Mutations in a minibinder against a WW domain-containing protein

The target was a WW domain-containing protein from the leotiomyceta fungi, possibly just one domain of it. Its binding site lay where a stretch of strand sits beside a helix near the C-terminus.

Target sequence: MSYYPTSTTSVQTVGLREVCEVNGRGFWRRKGTQQWIEYDPGNLSLPPAEAQPLYLSLVQEAQGEGEPLHWALHVGCENQPGSEYQVTGDAECMVYQPANDADITNSESFLNLYQLAVVTEEQAMVVKQIADSEPPPRAPNRQSVTENCQGWTVRVIAKLVERGIVPSGKLQMARSMMQPV

Starting minibinder, 64 residues: QTTKELLAEFQRLANAIGALPGGKALALELQLRFSKIFDNYTIEKLQAFVREVRRILEEVRRQQ

Backbone model:
């Protein structure tokens, strides 16, 4: 007899949340995460999204001596794993490589975290949609490479500014931190 | 001083703080404060903050 959701448990999607019930016990989680949080279904008190703010952040990681920093976007609660949006690989033909449950501050390569915005669950979906749709950097040959992960990240940030999710000053900040390709 | 020069100086100072024993937590706190300047940016706010970070680095070094 299970007191915790399993892979066979029936799950209902409610916005960016998944909700289920096991033996009269209510559980919820953010879509794309694996850990369930128990709540009292008789109280109608799902934790509000604002009870633990979601932050959109610019994350910078070391790549090796003499290399530009790696940039990624992260959406999550403070000091918690969350969704990561990034491109990786050769700047000639980069690959979009998102991740769930990325633990940013405990990565060996982690260097810097700059918060861009507090986002709602709906705005977090827009971040994902924009990142998923932004073409990774690509060049016809190495001599024509003009962009890397930093440029892709700045393009995503710029679109989030257009949507009113990120303040325009944060785009100014990101552009001023860019390194030569 | 331009915005780009001040940003570069902040990053250098924060990296120096983070390289000191026990300095990573302080460096992360300063990065969070730094990014908040850009919620309603003026160059005067950035200049003042960079001066504060220089002073903080000096103080932390003295305590070593």
């Amino acid at each position: 007899m299970s007191y915790y959701p399993t892979s066979t448990t029936s799950v209902q999607t409610v916005g960016l949340r998944e909700v289920c019930e096991v033996n009269g016990r209510g559980f919820w989680r953010r879509k794309g995460t694996q850990q369930w949080i128990e709540y009292d279904p008789g109280n109608l008190s799902l934790p509000p999204a604002e009870a633990q703010p979601l932050y959109l952040s610019l994350v910078q990681e070391a790549q090796g001596e003499g290399e530009p920093l790696h940039w990624a976007l992260h959406v999550g609660c403070e000091n918690q794993p969350g969704s990561e949006y990034q491109v990786t690989g050769d700047a000639e033909c980069m690959v979009y490589q998102p991740a769930n449950d990325a633990d940013i501050t405990n990565s060996e390569s982690f260097l810097n975290l700059y918060q861009l915005a507090v986002v709602t669950e709906e705005q977090a979906m827009v971040v994902k949609q924009i990142a998923d749709s932004e073409p990774p950097p690509r060049a016809p040959n190495r001599q024509s490479v003009t962009e890397n992960c930093q440029g892709w990240t700045v393009r995503v940030i710029a679109k989030l500014v257009e949507r009113g999710i990120v303040p325009s000053g944060k785009l100014q900040m990101a552009r001023s931190m860019m390194q030569p390709v | 001083q331009t915005t780009k020069e001040l940003l570069a100086e902040f990053q250098r100072l924060a990296n120096a703080i983070g390289a000191l024993p026990g300095g990573k937590a302080l460096a992360l706190e300063l990065q969070l404060r730094f990014s908040k300047i850009f919620d309603n940016y003026t160059i005067e706010k950035l200049q003042a903050f960079v001066r504060e970070v220089r002073r903080i680095l000096e103080e932390v070094r003295r305590q070593q």

All structures and binding effects described here were computed, not measured.

The strand side of the site ran through target residues Leu111 to Gln115, and the helical side from Gly169 to Met177. The binder faced them with two helices, the first presenting Leu7, Phe10 and Gln11, and the second Leu28, Gln31, Leu32, Phe34, Ser35, Phe38 and Asp39, with Tyr41 in the loop beyond. Each mutant was made from the best design so far, the parent, and compared with it.

For L7V, predicted binding was greatly improved relative to the starting design. Leu7, in the binder's first helix, had rested on target Ser176, whereas valine met both Ser176 and Met177. Binder Leu28 also picked up target Phe110. The shorter, beta-branched side chain may have let the binder settle more snugly against the target helix. This mutant became the parent.

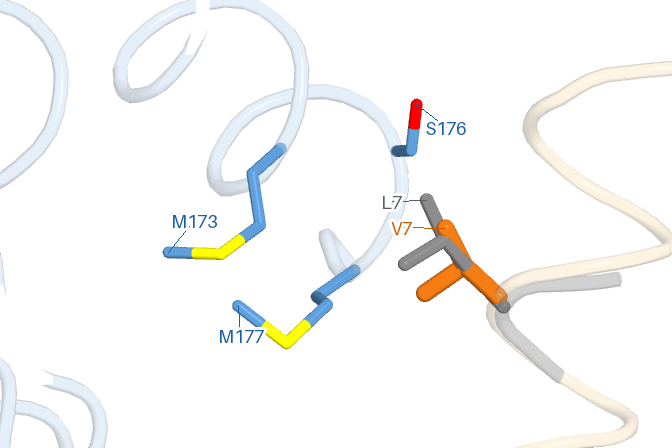
Close-up of L7V, with the old side chain in gray, the new one in orange, and target Met173, Ser176 and Met177 in blue. The close-ups each come from a single predicted structure, whose polar contacts are dashed; a bond that most other predictions lack is treated as absent in the text.

Binding to the target under S35Q was predicted to be severely impaired. Ser35, in the binder's second helix, had lain against target Tyr114 and Gln115 and hydrogen bonded to the Gln115 backbone. With glutamine, the binder could not be placed reliably. A serine that reaches the opposing backbone sits very close to it, so there was probably no room for a longer side chain.

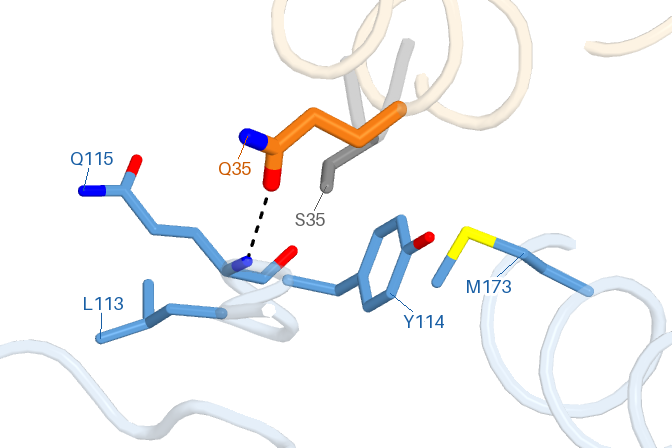
S35Q beside target Leu113, Tyr114, Gln115 and Met173.

According to the model, L32R likely had little effect on binding. Arginine leaned on target Gln115 as the second-helix leucine had, presumably using its aliphatic stem. Nearby, binder Ser35 traded its packing against Gln115 for a hydrogen bond to target Lys170. The charge was tolerated, but the parent kept its leucine.

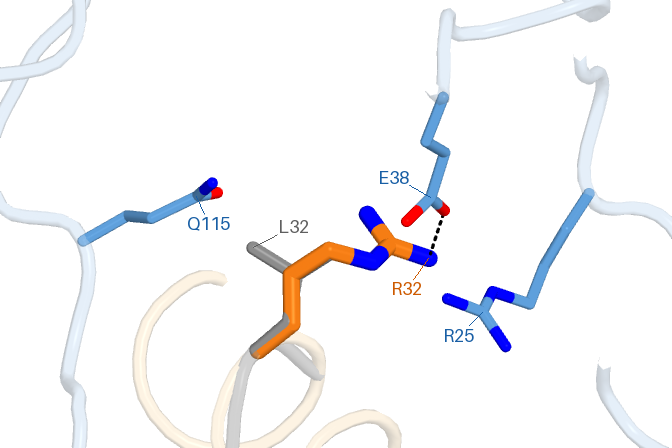
L32R, with the old binder laid onto the new pose, and target Arg25, Glu38 and Gln115.

For K4S, computed binding was essentially unchanged from the parent. Lys4, near the start of the binder's first helix, had rested on target Ser176, which serine only grazed. Elsewhere, binder Lys24 gained a hydrogen bond to the backbone of target Leu111. The Lys4 contact seemed dispensable, and the mutation was not carried forward.

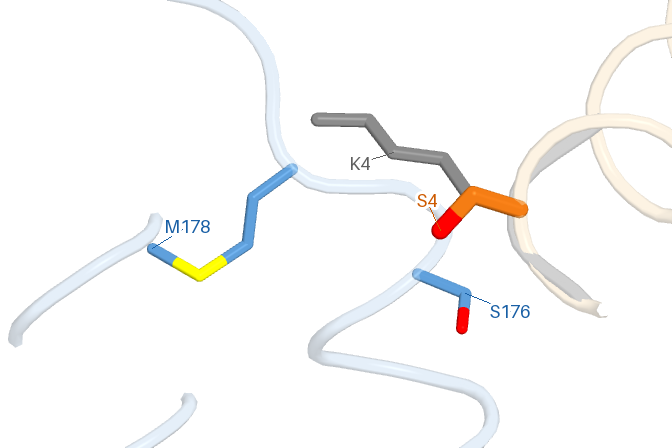
K4S near target Ser176 and Met178.

Binding under F38V was predicted to be badly impaired. The ring of Phe38, late in the binder's second helix, had covered target Gly169, Lys170 and Met173, and valine no longer reached Gly169. Binder Tyr41 also left target Gln172, binder Leu28 moved from target Phe110 to Leu113, and binder Asn15 gained a hydrogen bond to target Asn112. Glycine leaves a shallow hollow on a helix surface, which a broad ring probably filled much better than valine could.

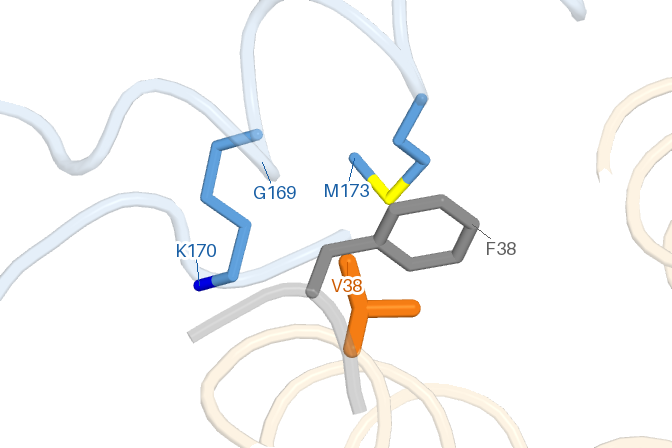
F38V against target Gly169, Lys170 and Met173.

By the model's account, F38L likely diminished binding sharply. No trustworthy arrangement of the complex emerged, so there were no new contacts to compare with those of the ring. Leucine is hydrophobic and larger than valine, which suggested that the patch around target Gly169 and Met173 called for the reach or flatness of phenylalanine as well as its greasiness.

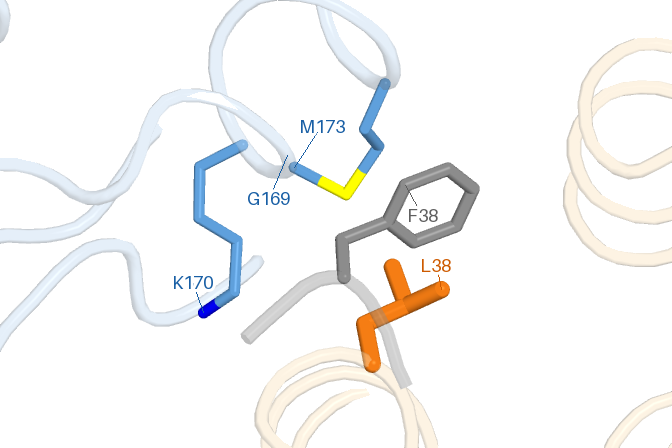
F38L with target Gly169, Lys170 and Met173.

For S35Y, predicted binding was far weaker than the parent's, and the binder's position on the target became uncertain. Tyrosine keeps a hydroxyl but carries it at the far end of a rigid ring, where it could hardly reproduce serine's bond to the backbone of target Gln115. As with glutamine, crowding was the most plausible cause.

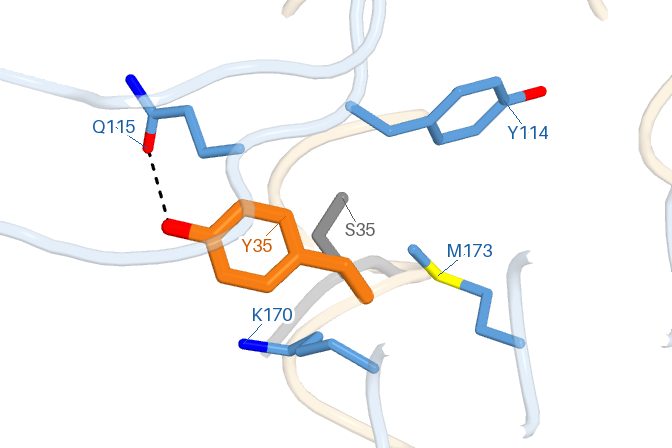
S35Y among target Tyr114, Gln115, Lys170 and Met173.

Binding to the target under N15S was predicted to be preserved. Asn15, in the binder's first helix, had only brushed target Asn112, and serine made no consistent contact at all. There was apparently little to lose at this edge of the interface, and the parent stayed as it was.

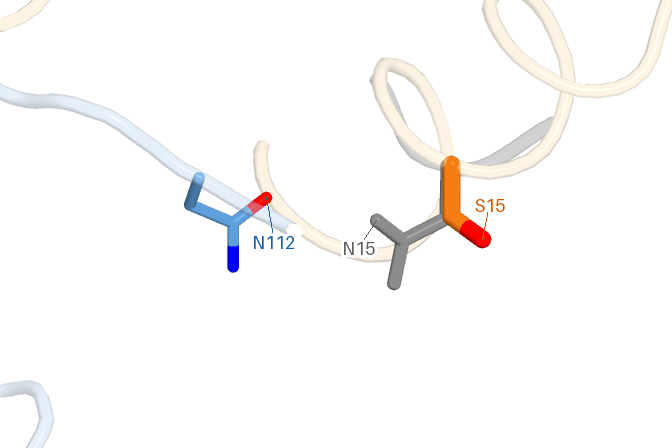
N15S near target Asn112.

From what the model said, V7Y+F10M likely diminished binding greatly. In the parent's first helix, Val7 had sat on target Ser176 and Met177, and Phe10 against target Tyr114. The double mutant gave no dependable pose. Added bulk at one position and the loss of an aromatic contact at the other could both have hurt, but this mutant could not separate them.

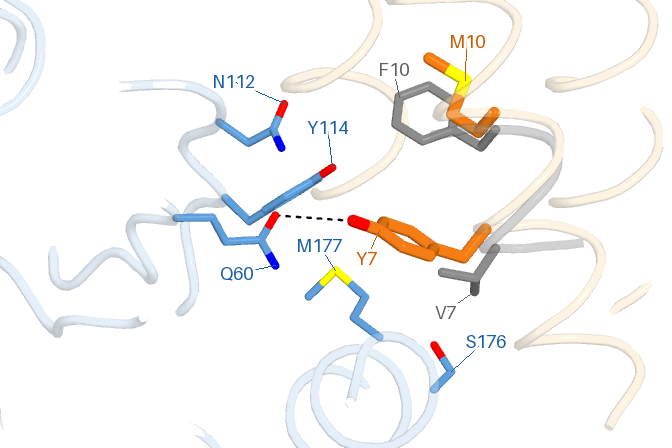
V7Y+F10M with target Gln60, Asn112, Tyr114, Ser176 and Met177.

For D39A, computed binding was weakened relative to the parent. Asp39, at the end of the binder's second helix, had formed a salt bridge with target Lys170, which alanine scarcely reached. Binder Ser35 gained a hydrogen bond to that lysine and stopped packing against target Gln115. A neutral hydroxyl was apparently no substitute for a carboxylate opposite the positive charge.

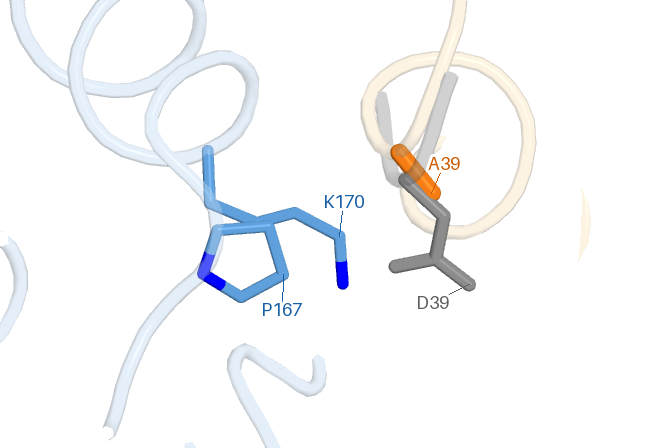
D39A beside target Pro167 and Lys170.

Binding under V7Y alone was predicted to be impaired. Tyrosine kept the contact with target Met177 but lost Ser176, and binder Gln11 came off Met177. Binder Thr3 now met Ser176 and binder Lys4 bonded to the backbone of target Met178, without making up the difference. Valine had now outranked both leucine and tyrosine, perhaps because it alone spanned Ser176 and Met177. The loss was milder than with V7Y+F10M, implying that F10M had added to the damage in that pair.

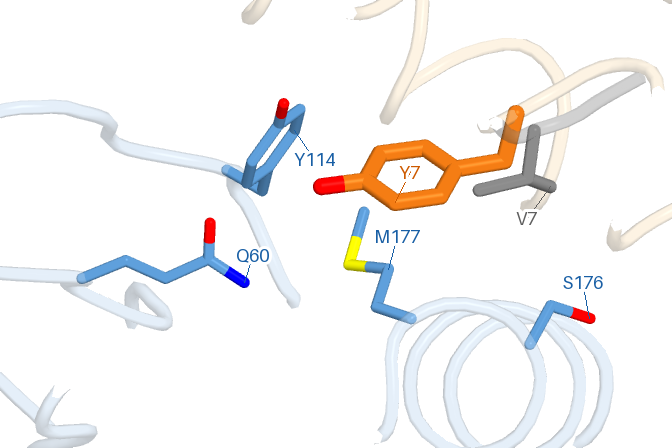
V7Y with target Gln60, Tyr114, Ser176 and Met177.

The model indicated that F34L+Y41L likely enhanced binding. Phe34, in the binder's second helix, had touched target Tyr114 and Met173, and leucine kept only Tyr114. In the binder's loop, Leu41 hardly reached target Gln172, where tyrosine had rested. Binder Ser35 and Phe38 also lost their packing against target Gln115 and Gly169, respectively.

In exchange, binder Gln11 left target Met177 to hydrogen bond with target Gln60 and Tyr114, and binder Lys4 bonded to the backbone of target Met178. Trimming the rings may have let the first helix find better polar partners, though neither mutation could be credited alone. Both joined L7V in the new parent.

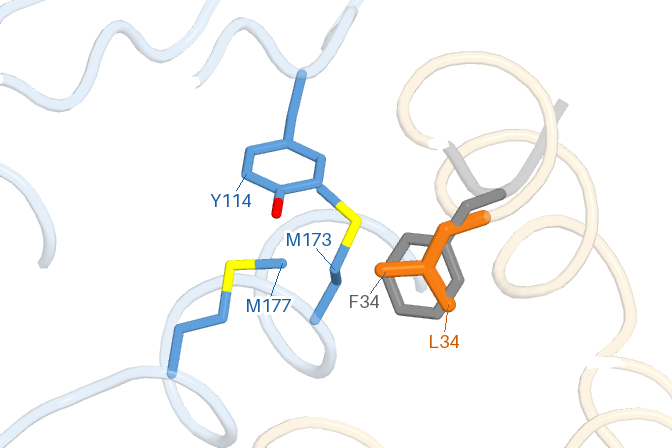
F34L against target Tyr114, Met173 and Met177.

For Q31V, predicted binding was greatly weakened relative to that parent. Gln31, in the binder's second helix, had lain along target Asn112 and Tyr114, hydrogen bonding to Asn112 and to the backbone of Leu113. Valine retained only the Tyr114 contact, while binder Gln11 returned to target Met177. An amide on a flexible stem suits the exposed polar groups of a strand, and valine probably left them without a partner.

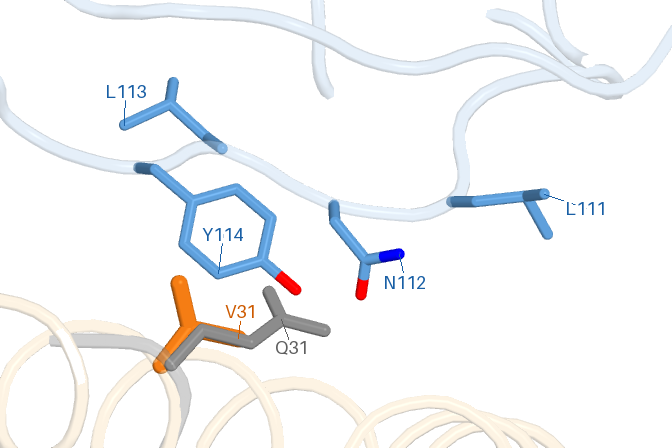
Q31V alongside target Leu111, Asn112, Leu113 and Tyr114.

Binding to the target under K4H was expected to be preserved. Binder Lys4 had hydrogen bonded to the backbone of target Met178, and histidine bonded to that of Ser176 instead. The end of a helix exposes several carbonyls, so one donor may have served about as well as another. The parent kept lysine.

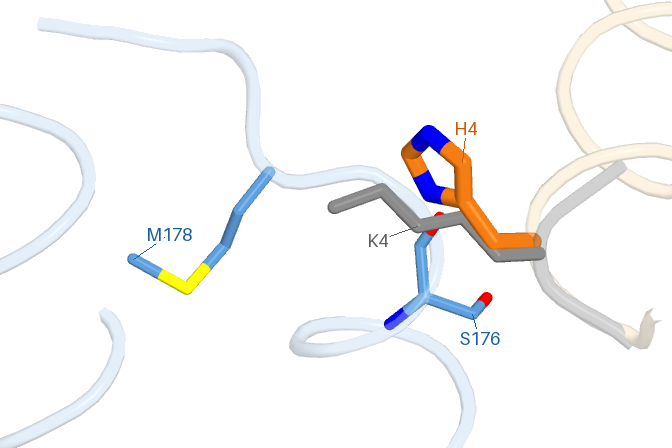
K4H near target Ser176 and Met178.

As modelled, K4S likely had no real effect on binding in this newer parent either. Serine gave up the bond to the backbone of target Met178 and simply rested on Ser176. That suggested the hydrogen bond itself was worth little, as is common at the rim of an interface, where water competes. The mutation was not retained.

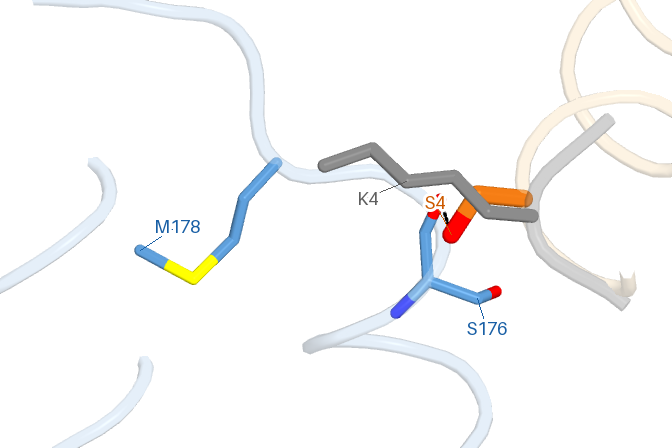
K4S in the newer parent, with target Ser176 and Met178.

For Q11E+F38Q, computed binding was much weaker than the parent's, and no convincing complex was obtained. Binder Gln11 had hydrogen bonded to target Gln60 and Tyr114, while binder Phe38 had lain on target Gln172 and Met173. Glutamate brings a charge and lacks the amide's donor, and glutamine puts a polar group where a ring had been. The other substitutions at position 38 made F38Q a likely contributor, but the share of Q11E remained unknown.

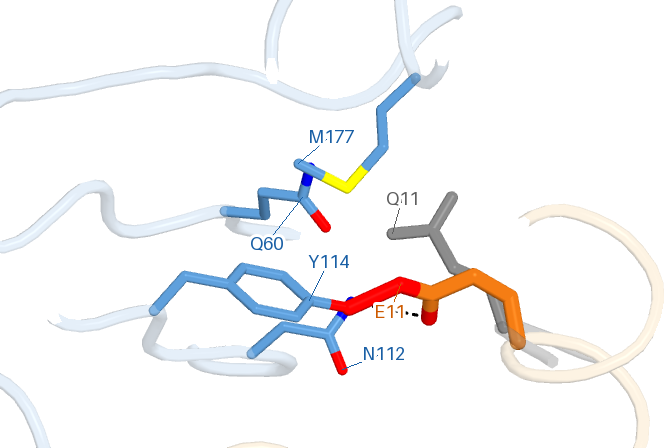
Q11E with target Gln60, Asn112, Tyr114 and Met177.

The best design overall was L7V+F34L+Y41L. It was predicted to bind far better than the start, and its interface was modelled with confidence.

Final sequence: QTTKELVAEFQRLANAIGALPGGKALALELQLRLSKIFDNLTIEKLQAFVREVRRILEEVRRQQ

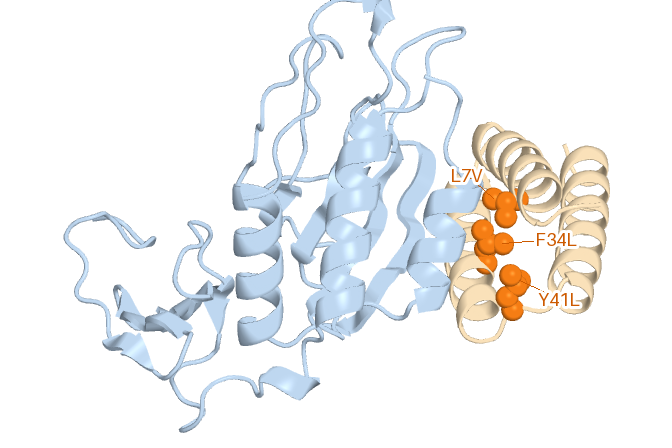
The whole final complex, with the target in pale blue, the binder in pale orange, and side chains that differ from the start as orange spheres.

Taken together, the predictions favored a binder whose second helix bridged the target's strand and helix. That meant glutamine at position 31 to hydrogen bond with target Asn112 and the Leu113 backbone, a small serine at 35 against the Gln115 backbone, phenylalanine at 38 over Met173, and aspartate at 39 opposite Lys170. On the first helix they favored a compact valine at 7 against target Ser176 and Met177, and probably phenylalanine at 10 against Tyr114. Leucines at 34 and 41 were favored as a pair. Binder Gln11 found good polar partners but was never tested alone, while positions 4, 15 and 32 tolerated the substitutions tried. The changes to avoid, by these predictions, were larger side chains at 7 or 35, a smaller aliphatic one at 38, and removal of the amide at 31 or the negative charge at 39.